# Designing a minibinder for a bacterial DUF4365 protein

The target is a bacterial DUF4365 domain-containing protein.

Target sequence: MTIRQSRPYIIGRRGELIAELFLQDLNPSFVAKPTTDFGYDFFVGFPNSDGGINNYAVQVKATERPVPSSVPISTTIYERLTHSNIPALLLVIDVKQNRLFYSWLKSESTGGSRKVNTIMVPVKEIDDVAEEELRKLLAG

Starting minibinder: MTARQIRQRDRILAPLVRKHGIDTNSKNFRALREYAEVAIEEGESDEDTIEGALNIIDLAERQARKQ

This is the structural model for those sequences.
């Protein structure tokens, strides 16, 4: 991008770097940032008990404001992530207080509600307990 | 980045690396350098660049304590 997008772009990049460091600390097999727009910021793999790799798509949102219990996601982005055959993880990052939140994005019926531009996704803060649960789920 | 921007990056990061004991061969340093380069190229002030670098450092320190 040759034109500066000001503060929102910089905050987004900060969030992506924080997310990358967080994901690397979960002991993945790999953390990749796609060069092609697949609708997510990271593609990650975690070792499983069968000797293989469980793969996940990760979308990152960053904000300078406190993260509410539910966050808005563009319907277009939500559908791209949930209609994929790859499980999708949303990370939401408060870059002012350095607090991380997550949600597993599940495919929902949207046939009667496609008229809305955004979907409210509930999120849970990643504390030590939630991080350990996440580690186990990613491996599982 | 121009030579001036590289000097600006190094001037901002060197005190932070020293104060926080950051291994310059680590993933943490790579993230700090990448962030500072993005912020500088986008014209962010030194103060705002330092703020973002400190956020990254804070995450790294919290994760190191969990071992």

Every structure and outcome here is computed, so each verdict comes from a prediction and not from an experiment.

## The binder's second and third helices

Is Glu34→Ile + Glu51→Trp expected to increase the binder's affinity for the target? No, a large decrease is expected. In the starting design, the binder's Glu34, on helix 2, forms a salt bridge with the target's Arg13 and rests against Leu17. Glu51, on helix 3, pairs with the target's Arg7 and Lys96. Neither replacement can offer a charge to these basic residues, which may explain why the model cannot place this candidate reliably.

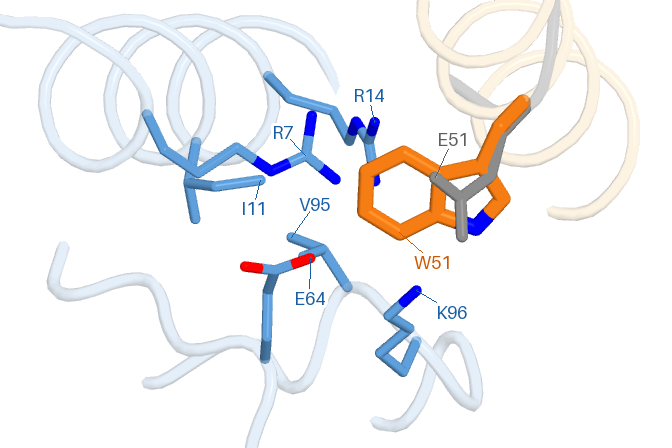
Glu51→Trp, overlaid on the earlier pose near the target's Arg7, Arg14 and Lys96, with the old side chain gray, the new one orange and the target blue. The close-ups each come from a single predicted structure, whose polar contacts are dashed; the discussion ignores those that don't recur across predictions.

Is Lys27→Pro + Glu42→His + Leu59→Ile expected to be affinity-enhancing or affinity-reducing? It is expected to be enhancing, and this becomes the working design. On helix 2, Pro27 gives up the lysine's salt bridge to the target's Asp25 and only grazes Leu21, while His42 adds the target's Ser6 to the existing contacts with Tyr9 and Ile10. On helix 3, Ile59 keeps the target's Ile18 and also reaches Asn98.

No single mutation can take the credit. The binder's Glu51 loses its salt bridges here too, so they appear dispensable.

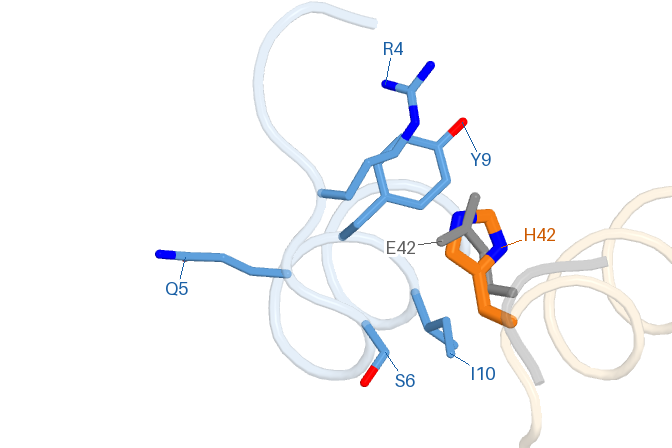
Glu42→His beside the target's Ser6, Tyr9 and Ile10.

How does Ala31→Gly + Tyr35→His + Ile56→Thr affect recognition of the target? Predicted recognition suffers badly, and no dependable complex emerges. In the working design, Ala31 lies against the target's Leu21, Tyr35 contacts Ile10 and hydrogen-bonds to Arg14, and Ile56 brushes Ile18 and Leu21. All three side chains shrink, and glycine tends to loosen a helix, but their effects cannot be separated.

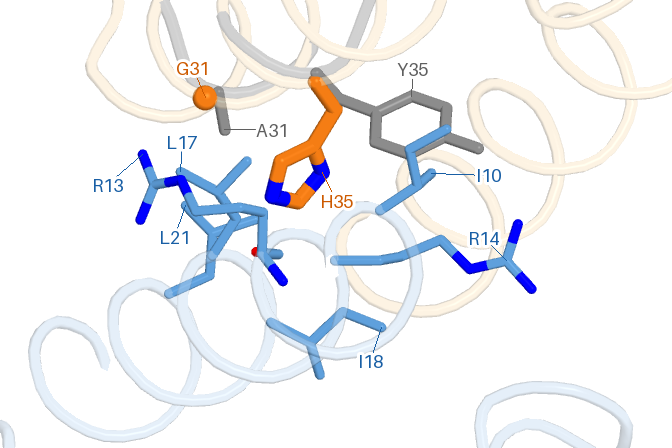
Tyr35→His and Ala31→Gly, overlaid on the earlier pose near the target's Ile10, Arg14, Leu17 and Leu21.

Should Glu34→Asp + Ile59→Val raise the affinity? No, a steep drop is predicted. Each mutation shortens a side chain by one carbon. Asp34 keeps its charge but loses both the salt bridge to the target's Arg13 and the contact with Leu17, whereas Val59 still meets Ile18 and Asn98. The visible damage is at the binder's position 34, which suggests that reach matters there as well as charge.

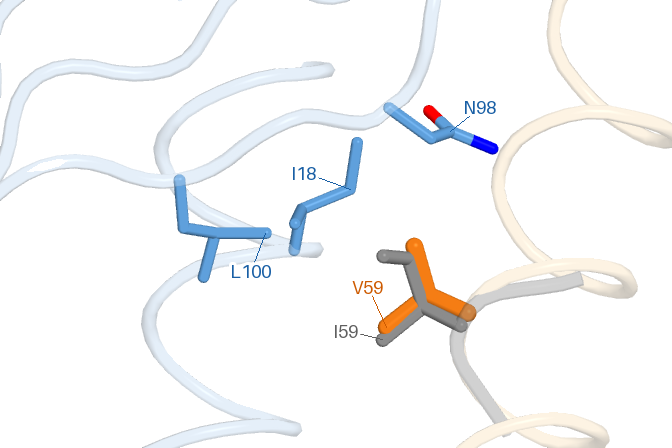
Ile59→Val next to the target's Ile18, Asn98 and Leu100.

## Around the target's Asn98

Is Tyr35→Gln + Asn55→Asp + Asp58→Thr likely to enhance or reduce affinity? It is predicted to reduce it sharply, leaving the binding mode uncertain. Before the change, the binder's Asn55 sits against the target's Asn98 and hydrogen-bonds to it through backbone, while Asp58 supplies another hydrogen bond. Altering both could disturb this polar cluster, although removing the Tyr35 ring from the target's Ile10 and Arg14 may also contribute.

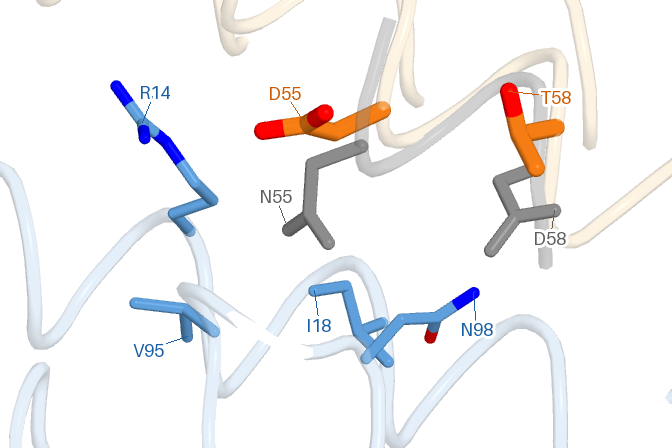
Asn55→Asp and Asp58→Thr near the target's Arg14, Val95 and Asn98.

What does Glu44→Trp + Asn55→Tyr + Arg62→Asn do to recognition? Modelled recognition is far poorer, with no trustworthy placement of the binder. Glu44, in the loop between helices 2 and 3, normally pairs with the target's Arg7 and touches Ile10, and tryptophan cannot make that salt bridge. Near the target's Asn98, tyrosine may be too bulky to replace Asn55, and asparagine may be too short to copy Arg62's hydrogen bond to the backbone.

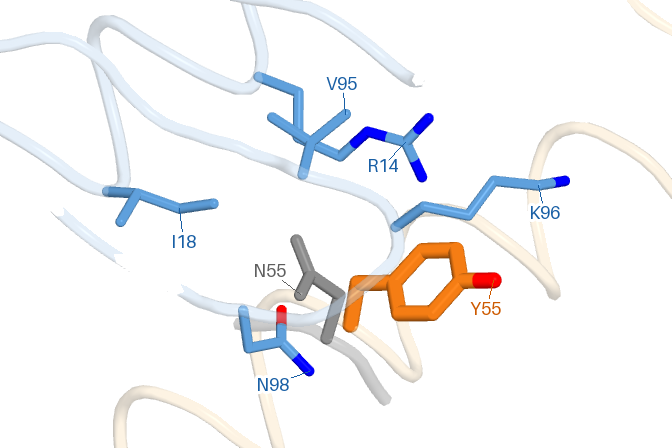
Asn55→Tyr near the target's Arg14, Val95 and Asn98.

## Facing the target's Arg13, Arg14 and Leu17

Is Glu34→Gln + Ile56→Leu expected to strengthen binding? No, a decrease is expected. Gln34 is long enough to stay against the target's Leu17, but without a charge it loses the salt bridge to Arg13. Leu56 settles against the target's Leu17 and Ile18, where isoleucine made only light contact with Ile18 and Leu21. The binder's Tyr35 also loses its hydrogen bond to Arg14, so the extra nonpolar contact apparently fails to repay the polar losses.

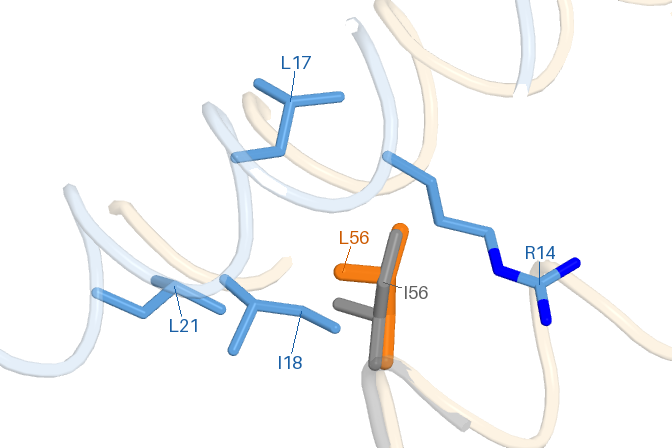
Ile56→Leu among the target's Arg14, Leu17, Ile18 and Leu21.

Would Glu34→Tyr + Glu44→Met + Gly52→Leu enhance affinity or reduce it? A large reduction is predicted, and the model finds no convincing complex. The candidate removes the acids that pair with the target's Arg13 and Arg7. It also puts a branched side chain on helix 3 where Gly52 just skims the target's Arg14. Lost charge pairing and crowding are both plausible causes.

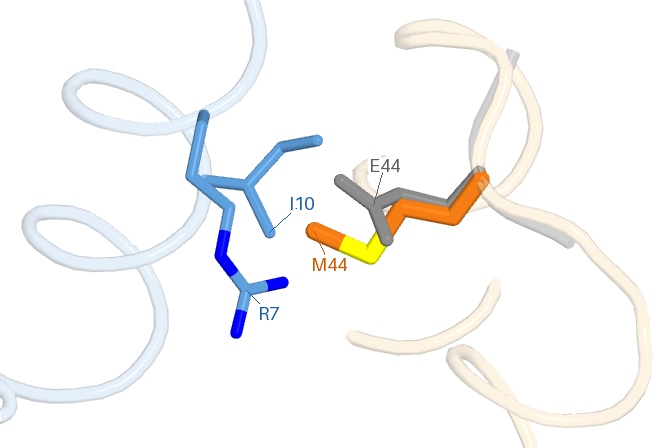
Glu44→Met, overlaid on the earlier pose beside the target's Arg7 and Ile10.

How well does the binder recognise the target with Glu34→Phe + Tyr35→Val + Gln63→Tyr? Much less well, the prediction says. Phe34 lies against the target's Arg13 and Leu17 but cannot form a salt bridge. Val35 loses the hydrogen bond to Arg14 and only brushes that residue and Leu17. On helix 3, Tyr63 adds the target's Phe22 to the glutamine's contact with Asp25, while the binder's Ala31 loses touch with Leu21. Again, nonpolar contact seems a poor substitute for Glu34's charge, though that mutation is not isolated.

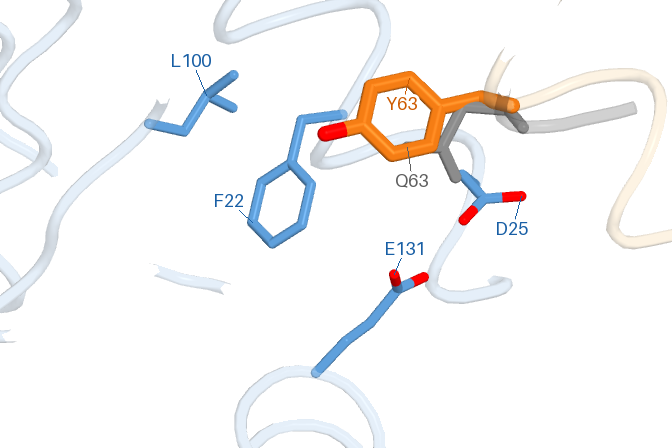
Gln63→Tyr near the target's Phe22, Asp25 and Glu131.

Is Tyr35→His + Asp58→Glu expected to increase affinity? Yes, an increase is expected, and both mutations join the working design. His35 gives up the tyrosine's hydrogen bond and makes only glancing contact with the target's Arg14 and Leu17, while the binder's Val38 picks up Ile10. The longer Glu58 keeps the hydrogen bond to the target's Asn98 and now also lies against it.

That closer fit may drive the gain. Tyr35 is evidently replaceable, so histidine there is unlikely to be the sole cause of the earlier loss with Gly31 and Thr56.

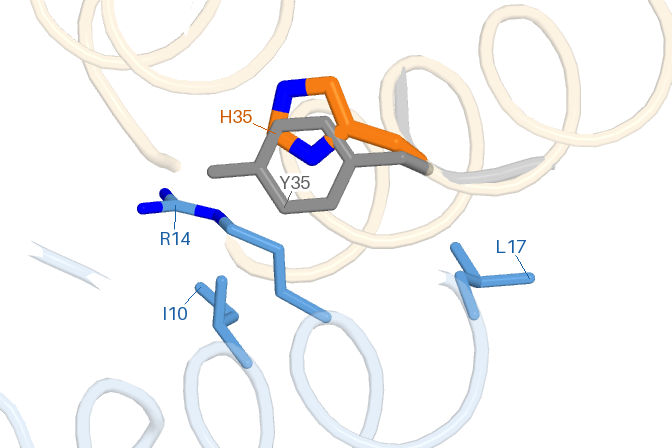
Tyr35→His facing the target's Ile10, Arg14 and Leu17.

## Helix 3 and the end of helix 2

Is Ile59→Ala + Gln63→His expected to enhance or reduce affinity? It is expected to reduce it. Ala59 still touches the target's Ile18 but no longer reaches Asn98. His63 meets the target's Phe22, giving up the glutamine's contact with Asp25 and its hydrogen bond to the Leu21 backbone. The smaller side chain at 59 probably leaves a nonpolar surface underfilled, and the lost hydrogen bond may add to the cost.

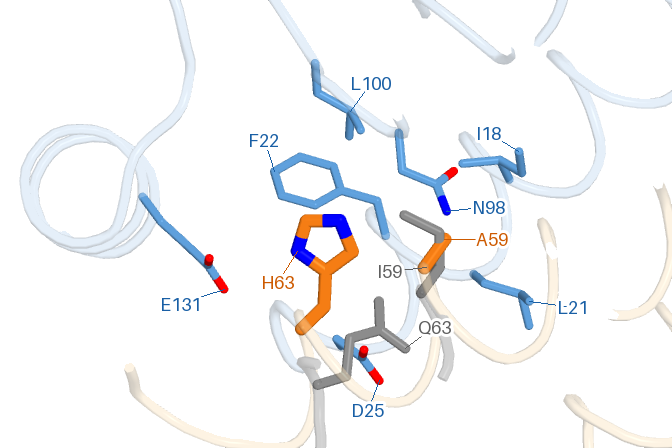
Gln63→His and Ile59→Ala near the target's Ile18, Leu21, Phe22, Asp25 and Asn98.

What is the effect of Glu58→Gln + Arg62→Asn on recognition? Predicted recognition falls steeply. Both original side chains rest against the target's Asn98, with Glu58 hydrogen-bonding to it and Arg62 to its backbone. Gln58 retains only a light touch, and Asn62 has no lasting contact with the target. A new hydrogen bond from the binder's Gln67 to the target's Asp25 does not compensate, suggesting that the hold on Asn98 matters more.

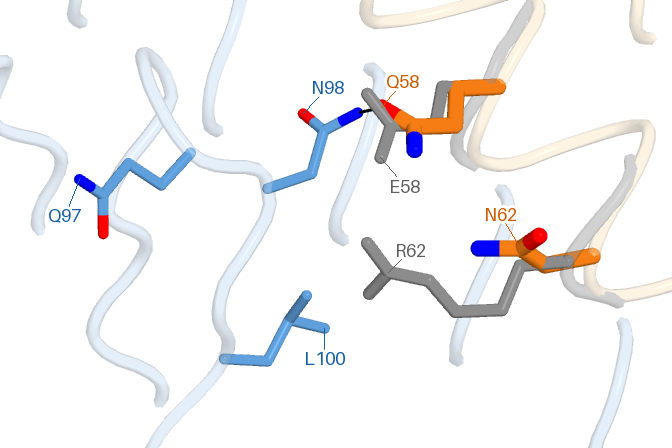
Arg62→Asn and Glu58→Gln beside the target's Gln97, Asn98 and Leu100.

Should His42→Phe + Gln67→Asn improve affinity? No, essentially no change is expected, and the working design stays as it is. Phe42 covers the same target residues as histidine, namely Ser6, Tyr9 and Ile10, and adds a backbone hydrogen bond with Ser6. At the binder's C-terminus, Asn67 grazes the target's Asp25, where glutamine had no stable partner. Either ring seems to serve at position 42.

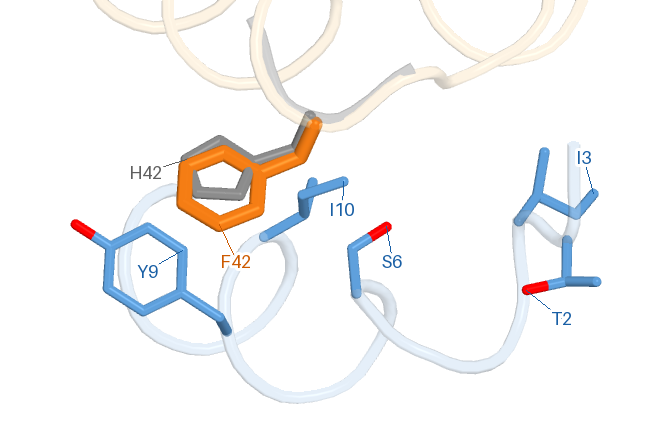
His42→Phe against the target's Ser6, Tyr9 and Ile10.

Would Ala39→Leu + Glu58→Gln be enhancing or reducing? It is predicted to reduce affinity greatly, and the binder's placement becomes unreliable. Ala39, on helix 2, only just reaches the target's Ile10, and leucine may not fit there. Gln58 removes the carboxylate that hydrogen-bonds to the target's Asn98. Both candidates carrying Gln58 fare badly, which points toward keeping the acid, though each has a second mutation.

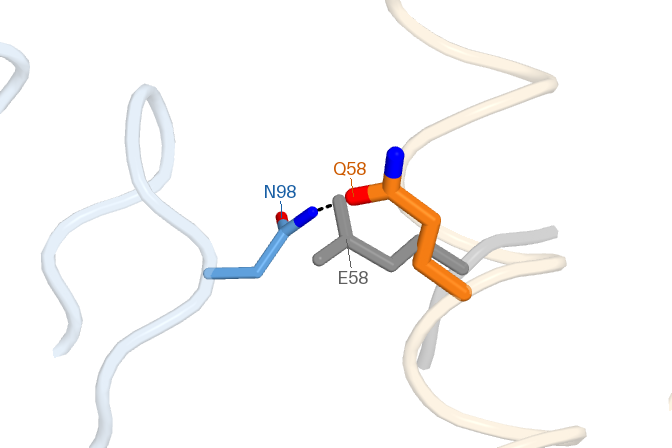
Glu58→Gln beside the target's Asn98.

How does Ile59→Phe + Gln63→Arg change recognition? Predicted recognition improves, making this the new working design. Where isoleucine met the target's Ile18 and Asn98, the larger Phe59 also reaches Leu21, Phe22 and Leu100, filling a mostly hydrophobic patch. Arg63 loses the hydrogen bond to the target's Leu21 backbone, but lies against Phe22 and forms salt bridges with Asp25 and Glu131, despite the like charge of nearby Arg135.

The binder's Arg62 also gains a hydrogen bond to the target's Gln97 backbone. Both mutations suit their surroundings, and either or both could account for the gain.

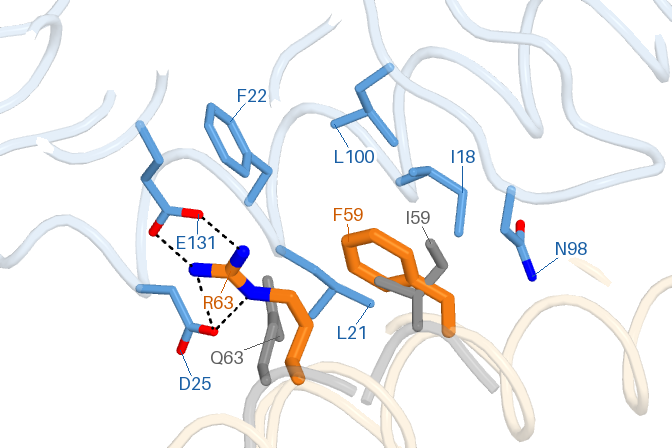
Ile59→Phe and Gln63→Arg among the target's Ile18, Leu21, Phe22, Asp25, Leu100 and Glu131.

Is Val38→Leu + Arg63→Gln expected to raise affinity? No, a decrease is expected. On helix 2, Leu38 keeps valine's contact with the target's Arg13 but loses Tyr9. Gln63 hydrogen-bonds to the target's Asp25, giving up the salt bridges and the contact with Phe22. This supports a role for arginine's charge and reach, although Leu38 may share the blame.

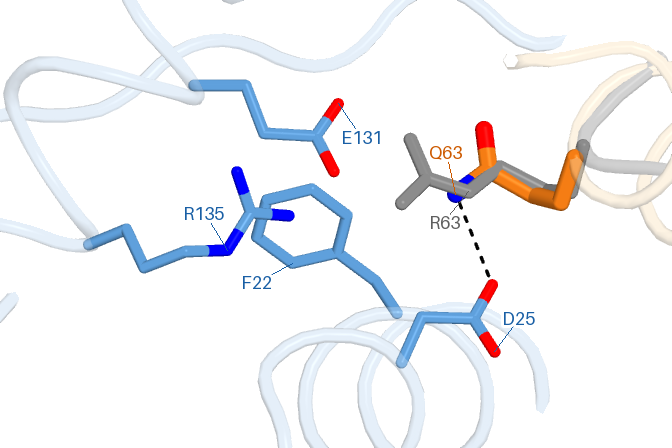
Arg63→Gln near the target's Phe22, Asp25, Glu131 and Arg135.

## The binder's loop and helix 3

Is Glu44→Asp + Arg62→Lys expected to enhance or reduce affinity? Neither is expected, so the working design is kept. Asp44 preserves the salt bridge to the target's Arg7 and the contact with Ile10. Lys62 loses arginine's hydrogen bonds to the target's Gln97 and Asn98 backbone and just brushes Asn98. Those bonds therefore look less essential than the Asn62 candidates implied, though new contacts from the binder's Val38 to Ile10 and Ile56 to Ile18 may offset the loss.

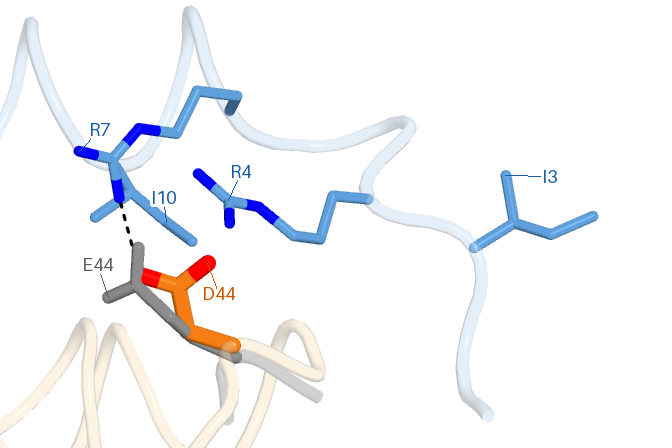
Glu44→Asp beside the target's Arg7 and Ile10.

What does Gly43→Met + Ile56→Arg mean for recognition? Modelled recognition suffers greatly, with no reliable complex. The binder's Gly43 makes no persistent target contact, but its flexibility may help the loop turn. Ile56 rests against the target's Arg14, so an arginine there would bring positive charges together. Either change could be responsible.

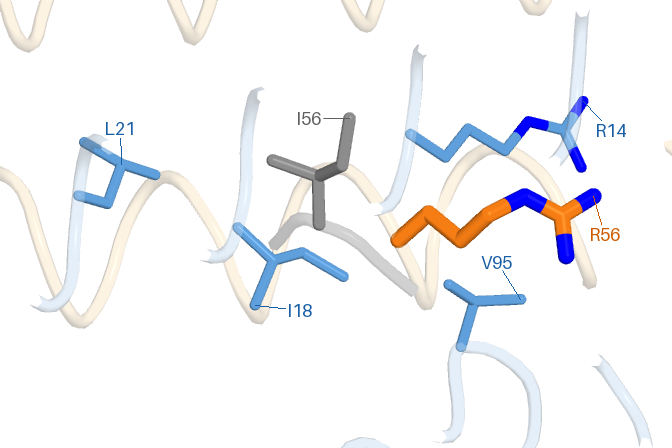
Ile56→Arg near the target's Arg14, Ile18 and Leu21.

## What the target wants

The best design is the one made by Ile59→Phe + Gln63→Arg, and it is predicted to bind far better than the start, with a confidently modelled interface. Overall it carries Lys27→Pro + Tyr35→His + Glu42→His + Asp58→Glu + Leu59→Phe + Gln63→Arg.

Final sequence: MTARQIRQRDRILAPLVRKHGIDTNSPNFRALREHAEVAIEHGESDEDTIEGALNIIEFAERRARKQ

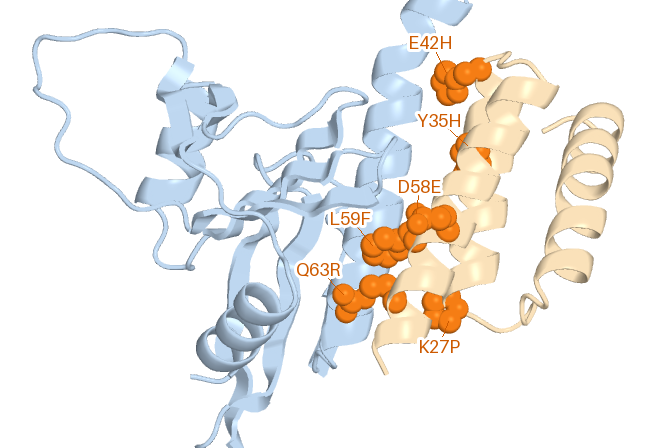
The final complex, with the target pale blue, the binder pale orange and the side chains that differ from the start as orange spheres.

Because mutations came in groups, the preferences at individual positions are inferences. On helix 3, the predictions favor a large aromatic side chain at binder position 59, covering the target's Ile18, Leu21, Phe22 and Leu100. They favor Arg63 and Lys66 facing the acidic patch formed by the target's Asp25, Asp128 and Glu131. Around the target's Asn98, they favor Asn55, Glu58 and a long basic residue at 62.

On helix 2 and the loop, the predictions favor a ring at 42 against the target's Tyr9 and Ile10, valine at 38, and an acid of either length at 44 for the target's Arg7. Glu34 is worth keeping: every candidate that replaces it fares worse, even though the final model shows it touching the target's Leu17 without the Arg13 salt bridge.

The predictions argue against shrinking binder positions 59 or 62 to short side chains, neutralising 44 or 58, and replacing Ile56, especially with a positive charge beside the target's Arg14. They also discourage adding bulk at Ala39, Gly43, Gly52 or Asn55.